Client: Which surface of the target does this nanobody cover? The target is the molybdopterin synthase sulfur carrier subunit from Anaerolineae.

Target sequence: MKIKVTLYYHLKEKAGTGSLEIDVPEKATIKDLKGMLEARFPALRTHLDNIMILMDKKIVLDEDVLKENAEVAFLTPVGGG

Starting nanobody: EVQLQASGGGFVQPGGSLRLSCAASGATFNIYAMGWFRQAPGKEREFVSAIKLRSTESHYYADSVKGRFTISRDNSKNTVYLQMNSLRAEDTATYYCAWRDLYGSADEYLYWGQGTQVTVSS

A model of the two together, with the target as the first chain:
Amino acid sequence: MKIKVTLYYHLKEKAGTGSLEIDVPEKATIKDLKGMLEARFPALRTHLDNIMILMDKKIVLDEDVLKENAEVAFLTPVGGG
Amino acid sequence: EVQLQASGGGFVQPGGSLRLSCAASGATFNIYAMGWFRQAPGKEREFVSAIKLRSTESHYYADSVKGRFTISRDNSKNTVYLQMNSLRAEDTATYYCAWRDLYGSADEYLYWGQGTQVTVSS
Repeated sequence: MKIKVTLYYHLKEKAGTGSLEIDVPEKATIKDLKGMLEARFPALRTHLDNIMILMDKKIVLDEDVLKENAEVAFLTPVGGG
Repeated sequence: EVQLQASGGGFVQPGGSLRLSCAASGATFNIYAMGWFRQAPGKEREFVSAIKLRSTESHYYADSVKGRFTISRDNSKNTVYLQMNSLRAEDTATYYCAWRDLYGSADEYLYWGQGTQVTVSS
């Protein structure tokens, strides 16, 4: 199934792109998506930990199951606030 | 059972400020994140700001509010604040606080408080 991924700030720099589409297995989780992104973009390894993720504008966790055509945003914290 | 109580909305002129509060109460907290979403009439609910409470505390903002809004937490209470400065007419909406539990699915444990109305008009 297809997932739209948005990478913000330094994640965009490390991956070389701010957005992409990726095919994932049915019932894949956010954790599975992280692993697939790290495999495709080795520079992201360790940088997807402890960040906030939105799926279709909802706060999600590693255990949450991806939905067909979901929009998944990987946010980074804003320093100072 | 967790209860969320949002307050601090009101009427303000453009350029003004408001501070929203969201207090969480109930038994033991397994809070991953608390945040603010807003919904204007005829629009979909949108993300505004969130604070992640696990590991190292971190702060997140939608692009439309960066530099104008500041999210913070009371160290001694399960209360999250949204300081809204330089308010604009497009900030007019009902603001909802939300709590994301550490476990479970997003559809079951994203808790919502009652909304508080923010109206920015000259």

Consultant: It covers strands and loops where the target's hydrophobic Met52, Leu54, Ile59, Leu61 and Leu75 lie beside its charged Lys57, Lys58 and Asp64. Numbering runs sequentially along each chain, without an antibody scheme. All structures and outcomes here come from computation, not laboratory measurement.

Client: Is the binder improved by Ser58→Asp in CDR2 with Tyr109→Leu in CDR3?

Consultant: It appears not; predicted binding is about the same. Ser58 grazes the target's Pro77, whereas Asp58 rests against it and hydrogen-bonds to target Asn50. However, binder Lys52 loses its bond to the Asn50 backbone, so the effects may cancel. Position 109 makes no lasting contact either way. The starting design remains the running best.

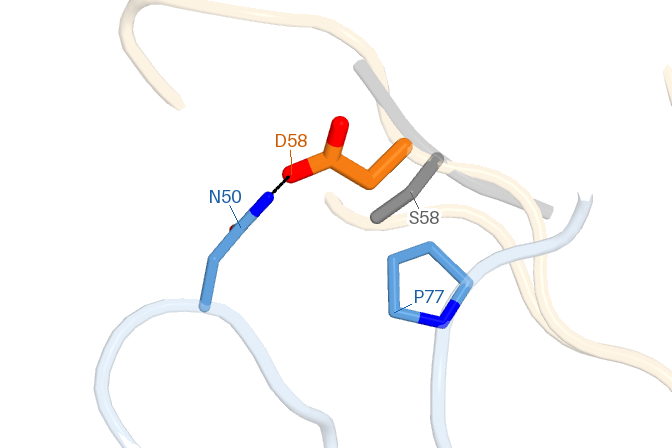
Ser58→Asp, with the old side chain gray, the new one orange, and target Asn50 and Pro77 blue. Each close-up shows one of several predicted models, with close polar atoms joined by dashes; the discussion ignores those that don't recur across predictions.

Client: Would Asp101→Phe and Asp107→Trp, both in CDR3, be worth keeping?

Consultant: Not especially; modelled binding barely changes. Position 107 trades salt bridges with target Lys58 and Lys67 for glancing contact with Leu61 and Asp64, while position 101 loses its faint touch on Leu61. Those bridges seem dispensable in this pairing.

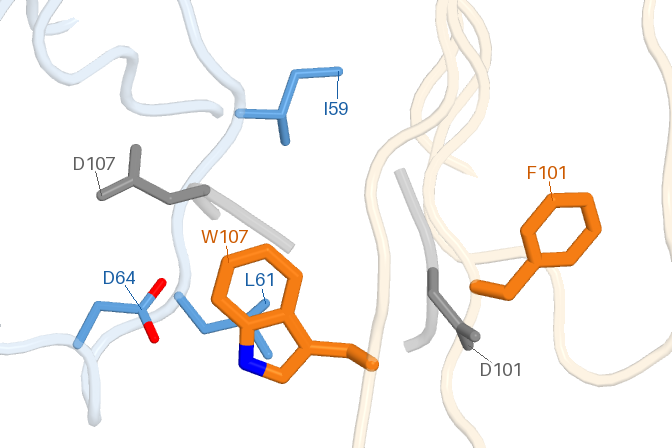
Asp107→Trp and Asp101→Phe, with the old binder overlaid on the new pose beside target Ile59, Leu61 and Asp64.

Client: Would you keep Ala106→Leu in CDR3 or drop it?

Consultant: Keep it; predicted binding improves. Alanine's backbone hydrogen bond to target Asp64 gives way to leucine packing against target Lys58 and Val60, and binder Glu44 gains a salt bridge with target Lys57. The longer hydrophobic side chain probably suits the valine and the lysine's carbon stem. This becomes the running best.

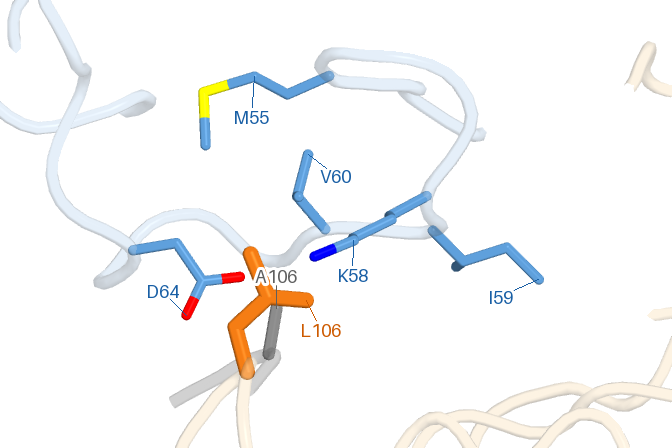
Ala106→Leu among target Met55, Lys58, Ile59, Val60 and Asp64.

Client: Choose one label for Asp101→Ser with Tyr109→Gly: beneficial, detrimental or neutral.

Consultant: Beneficial, by a large predicted margin. The contacts don't explain it: position 101 still only brushes target Leu61, and position 109 still has no stable partner. Removing a charge and a bulky ring might let CDR3 settle better, but neither change can be credited alone. Both join the running best.

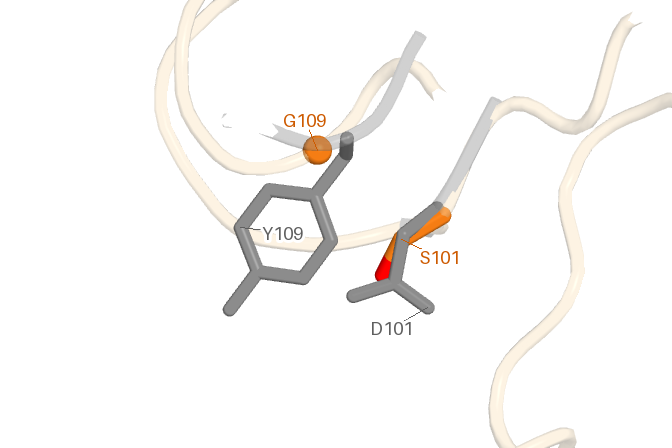
Asp101→Ser and Tyr109→Gly, with no target residue near enough to draw.

Client: Does Asp107→Ser improve the binder?

Consultant: It appears not; computed binding worsens. In the running best, Asp107 no longer holds the target steadily, and serine doesn't either. The binder's framework Phe47 loses contact with target Met52, which suggests an indirect effect. Asp107 stays.

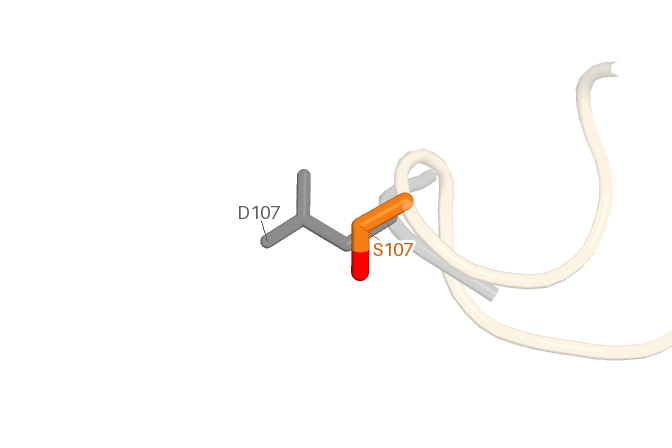
Asp107→Ser, with no target residue within drawing range.

Client: If Ala33→Tyr in CDR1 were adopted, would it be worth keeping?

Consultant: No, predicted binding declines sharply. Alanine sits against target Ile59. Tyrosine also reaches target Met52 and hydrogen-bonds to the Ile51 backbone, and framework contacts form with target Tyr8 and Tyr9. But binder Tyr32, Phe37 and Lys52 lose their packing against target Ile59, Lys57 and Ile51, respectively. The ring probably wedges a snug interface apart.

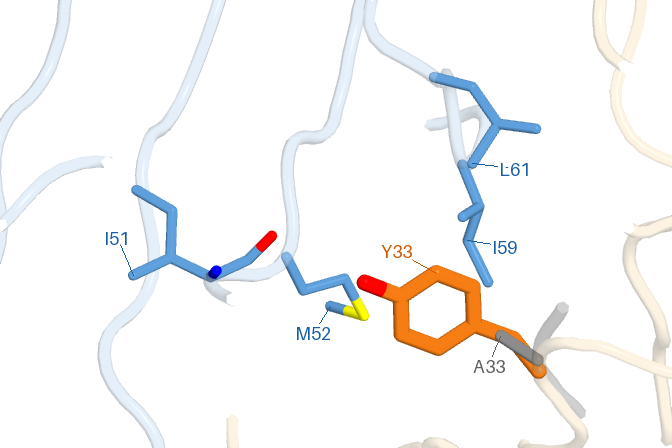
Ala33→Tyr beside target Ile51, Met52, Ile59 and Leu61.

Client: Keep or drop a design combining Tyr103→Gly and Asp107→Ser in CDR3?

Consultant: Drop it; expected binding suffers. Tyr103 skims target Leu61, glycine skims Leu61 and Glu63, and position 107 remains unengaged. Binder Glu57 gains contact with target Pro77, but binder Phe47 and Lys52 come away from target Met52 and Ile51. The decline resembles that with Asp107→Ser alone, making it the likelier cause.

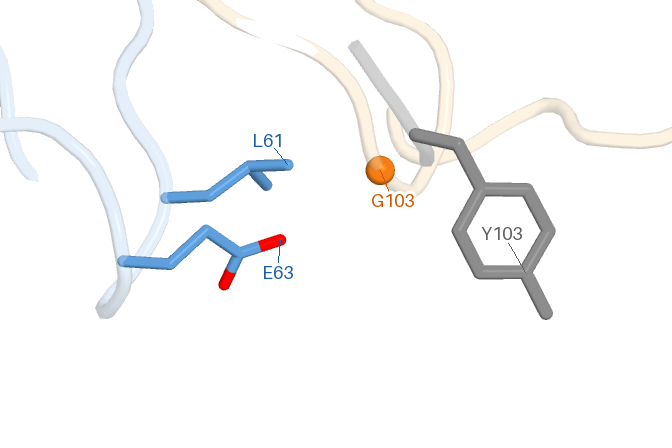
Tyr103→Gly near target Leu61 and Glu63.

Client: Is Leu102→Val in CDR3 beneficial, detrimental or neutral?

Consultant: Neutral, as predicted. Leucine only grazes target Leu61 and Glu63, and valine still grazes Leu61, so shortening it presumably costs little. The running best keeps Leu102.

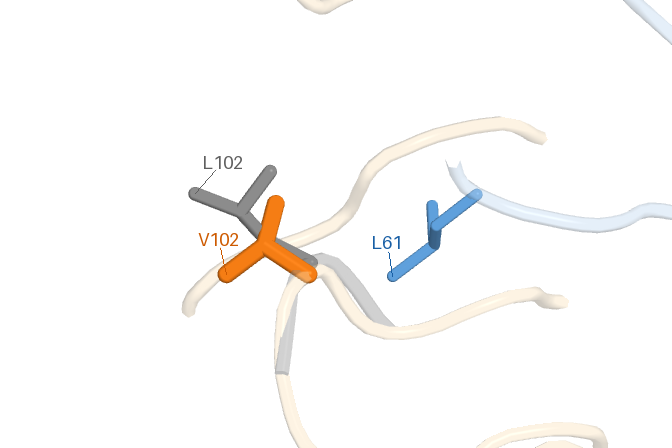
Leu102→Val near target Leu61.

Client: Is the binder improved by Arg100→Asp with Leu102→Phe, also in CDR3?

Consultant: It appears not; predicted binding is far worse. Arg100 hydrogen-bonds to the target's Ile59 backbone, lies against Ile59 and Leu61, and forms a salt bridge with Asp64, while binder Leu102 is peripheral. The variant cannot be placed reliably, so its contacts are unknown. A short acid could plausibly repel target Asp64, though this pair doesn't separate the two changes.

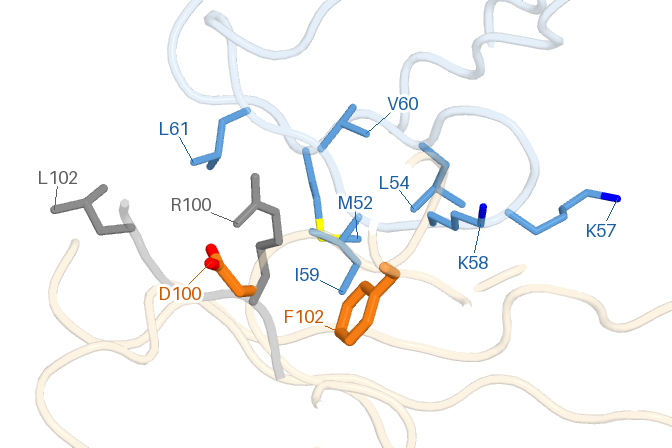
Arg100→Asp and Leu102→Phe, overlaid on the earlier pose with target Met52, Leu54, Lys57, Lys58, Ile59, Val60 and Leu61.

Client: Would Tyr103→Gly be worth adopting by itself?

Consultant: Not especially; computed binding hardly moves, so the running best stands. Either residue just brushes target Leu61. This supports Asp107→Ser as the liability when the two are combined.

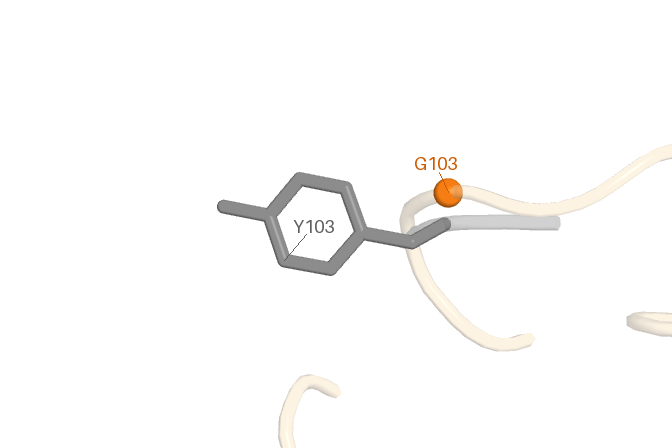
Tyr103→Gly, with no target residue close enough to show.

Client: Would you keep or drop Arg100→Val?

Consultant: Drop it; modelled binding suffers badly. No trustworthy bound arrangement emerges. Valine is hydrophobic but lacks arginine's reach, charge and side-chain hydrogen bonding. Since an uncharged replacement also fails, losing arginine's hold on target Ile59, Leu61 and Asp64 seems explanation enough, without any repulsion.

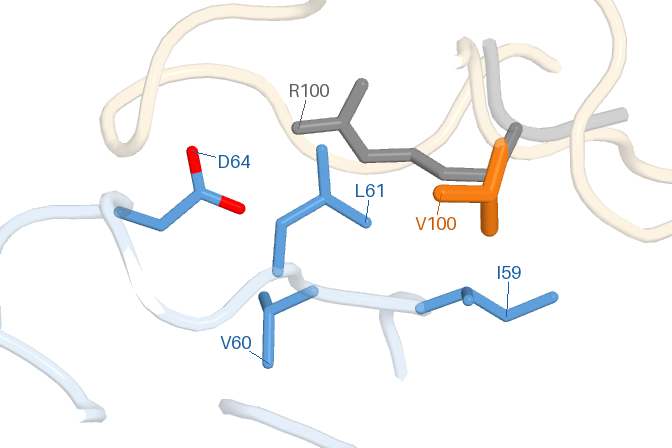
Arg100→Val, overlaid on the earlier pose with target Ile59, Val60, Leu61 and Asp64.

Client: Which label fits Lys52→Asp in CDR2 with Ser101→Ile?

Consultant: Detrimental, by prediction. Lys52 bonds to the target's Asn50 backbone and nestles against Asn50 and Ile51, whereas aspartate merely skims Met52. Binder Phe47 also loses that methionine, and position 101 still grazes target Leu61. Losing lysine's long hydrogen-bond donor is a plausible cause, but isoleucine may contribute.

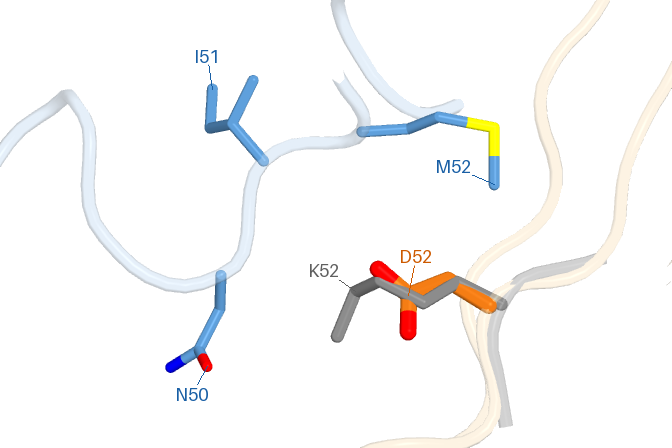
Lys52→Asp beside target Asn50, Ile51 and Met52.

Client: Is the binder improved by Leu53→Tyr in CDR2 with Tyr103→Gly?

Consultant: It appears so; predicted binding rises. Neither residue at 53 contacts the target steadily, and Gly103 adds only a faint touch on target Glu63. Elsewhere, binder Ser55 gains a hydrogen bond to target Asn50, and binder Lys66 meets target Tyr9. Since Tyr103→Gly alone is neutral, Tyr53 may help by adjusting CDR2, alone or together with the glycine. Both enter the running best.

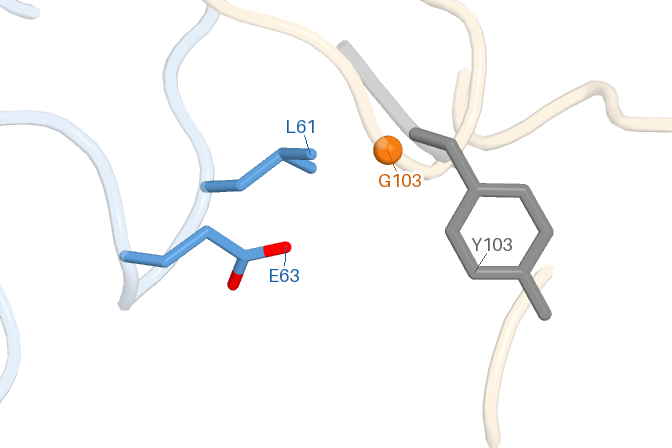
Tyr103→Gly alongside target Leu61 and Glu63.

Client: If Ser101→Leu and Leu110→Asn in CDR3 were adopted, would they be worth keeping?

Consultant: No, expected binding falls steeply. Leu110 rests on target Lys58, while asparagine instead bonds to the target's Ile59 backbone. Position 101 stays marginal. Binder Glu44, Arg45 and Lys52 gain contacts, but binder Lys66 loses a hydrogen bond to target Tyr9. Polar bonding may be a poor substitute for leucine's packing, although neither change is isolated.

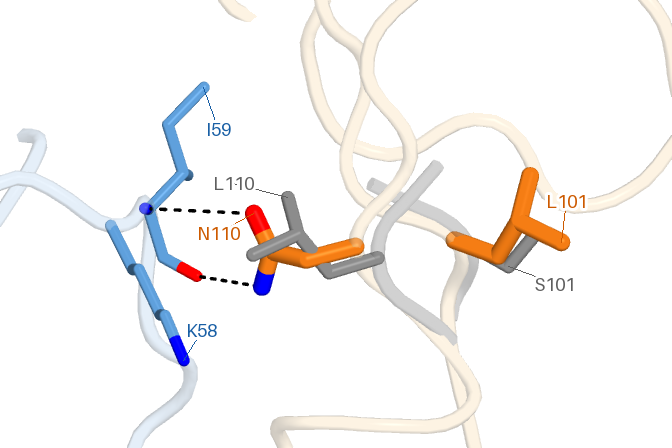
Leu110→Asn and Ser101→Leu with target Lys58 and Ile59.

Client: Keep or drop Ser101→Asp with Leu106→Ala?

Consultant: Drop it; predicted binding suffers greatly with these starting residues restored. Position 106 gives up target Lys58 and Val60 for its old backbone bond to Asp64, while position 101 still brushes target Leu61. Salt bridges to target Lys57 and Lys58 return, but binder Arg45, Ser55 and Lys66 lose hydrogen bonds. This fits the apparent value of Leu106, though Asp101 may share the blame.

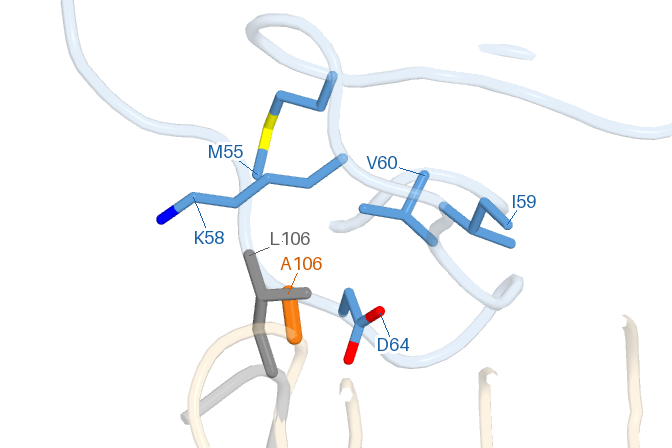
Leu106→Ala among target Met55, Lys58, Ile59, Val60 and Asp64.

Client: Beneficial, detrimental or neutral for Ser58→Leu?

Consultant: Neutral in the predictions, so it isn't carried forward. Leucine lies against target Pro77, which serine hardly reaches, and binder Lys52 gains packing with target Asn50. As with aspartate here, closer contact with that proline brings no evident reward.

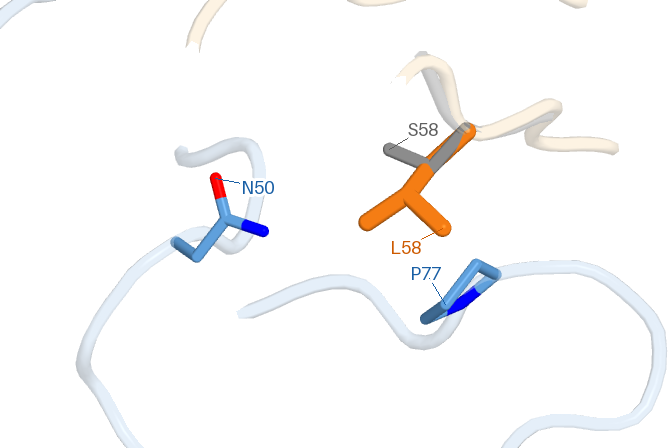
Ser58→Leu beside target Asn50 and Pro77.

Client: Is the binder improved by Tyr32→Phe in CDR1?

Consultant: It appears not; modelled binding is essentially unchanged. Both rings cover target Ile59 and Leu61, suggesting the hydroxyl adds little. Tyr32 stays.

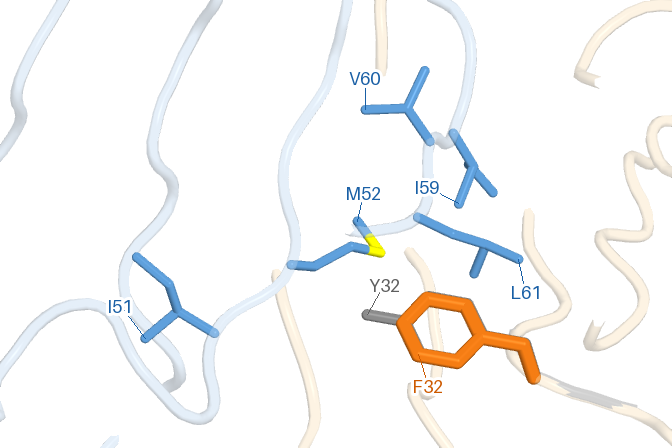
Tyr32→Phe with target Ile51, Met52, Ile59, Val60 and Leu61.

Client: Which design is best overall?

Consultant: The one carrying Leu53→Tyr, Asp101→Ser, Tyr103→Gly, Ala106→Leu and Tyr109→Gly. It is predicted to bind far better than the start, with a confidently modelled interface.

Its sequence: EVQLQASGGGFVQPGGSLRLSCAASGATFNIYAMGWFRQAPGKEREFVSAIKYRSTESHYYADSVKGRFTISRDNSKNTVYLQMNSLRAEDTATYYCAWRSLGGSLDEGLYWGQGTQVTVSS

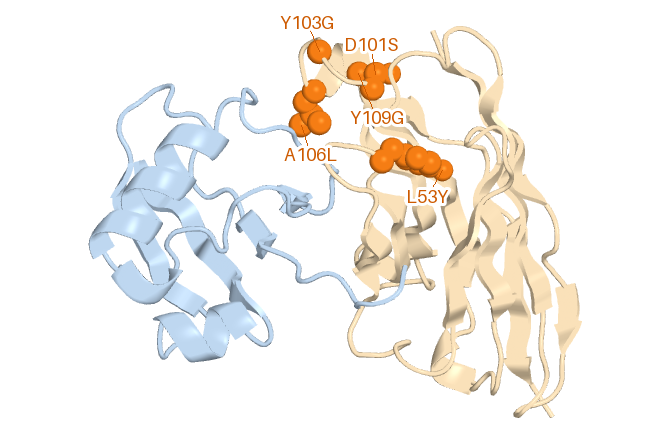
The whole final complex, with the target pale blue, the binder pale orange, and side chains that differ from the start as orange spheres.

Client: What does this target want from a binder?

Consultant: The predictions favor Arg100, whose length and charge suit target Ile59, Leu61 and Asp64, with an aromatic ring at binder position 32 and a small residue at 33. They favor leucine at 106 against target Lys58 and Val60 and, less certainly, leucine at 110 and lysine at 52. The binder's Phe37, Phe47 and Tyr60 cover the hydrophobic patch around target Met52, Leu54 and Leu75, and its His59 pairs backbones with target Val78, though no change probes these.

Away from close contact, the predictions favor retaining binder Asp107, and pairing Ser101 with Gly109 and Tyr53 with Gly103. They argue against replacing Arg100, adding bulk at 33, or assuming that an extra hydrogen bond or salt bridge makes up for lost hydrophobic packing.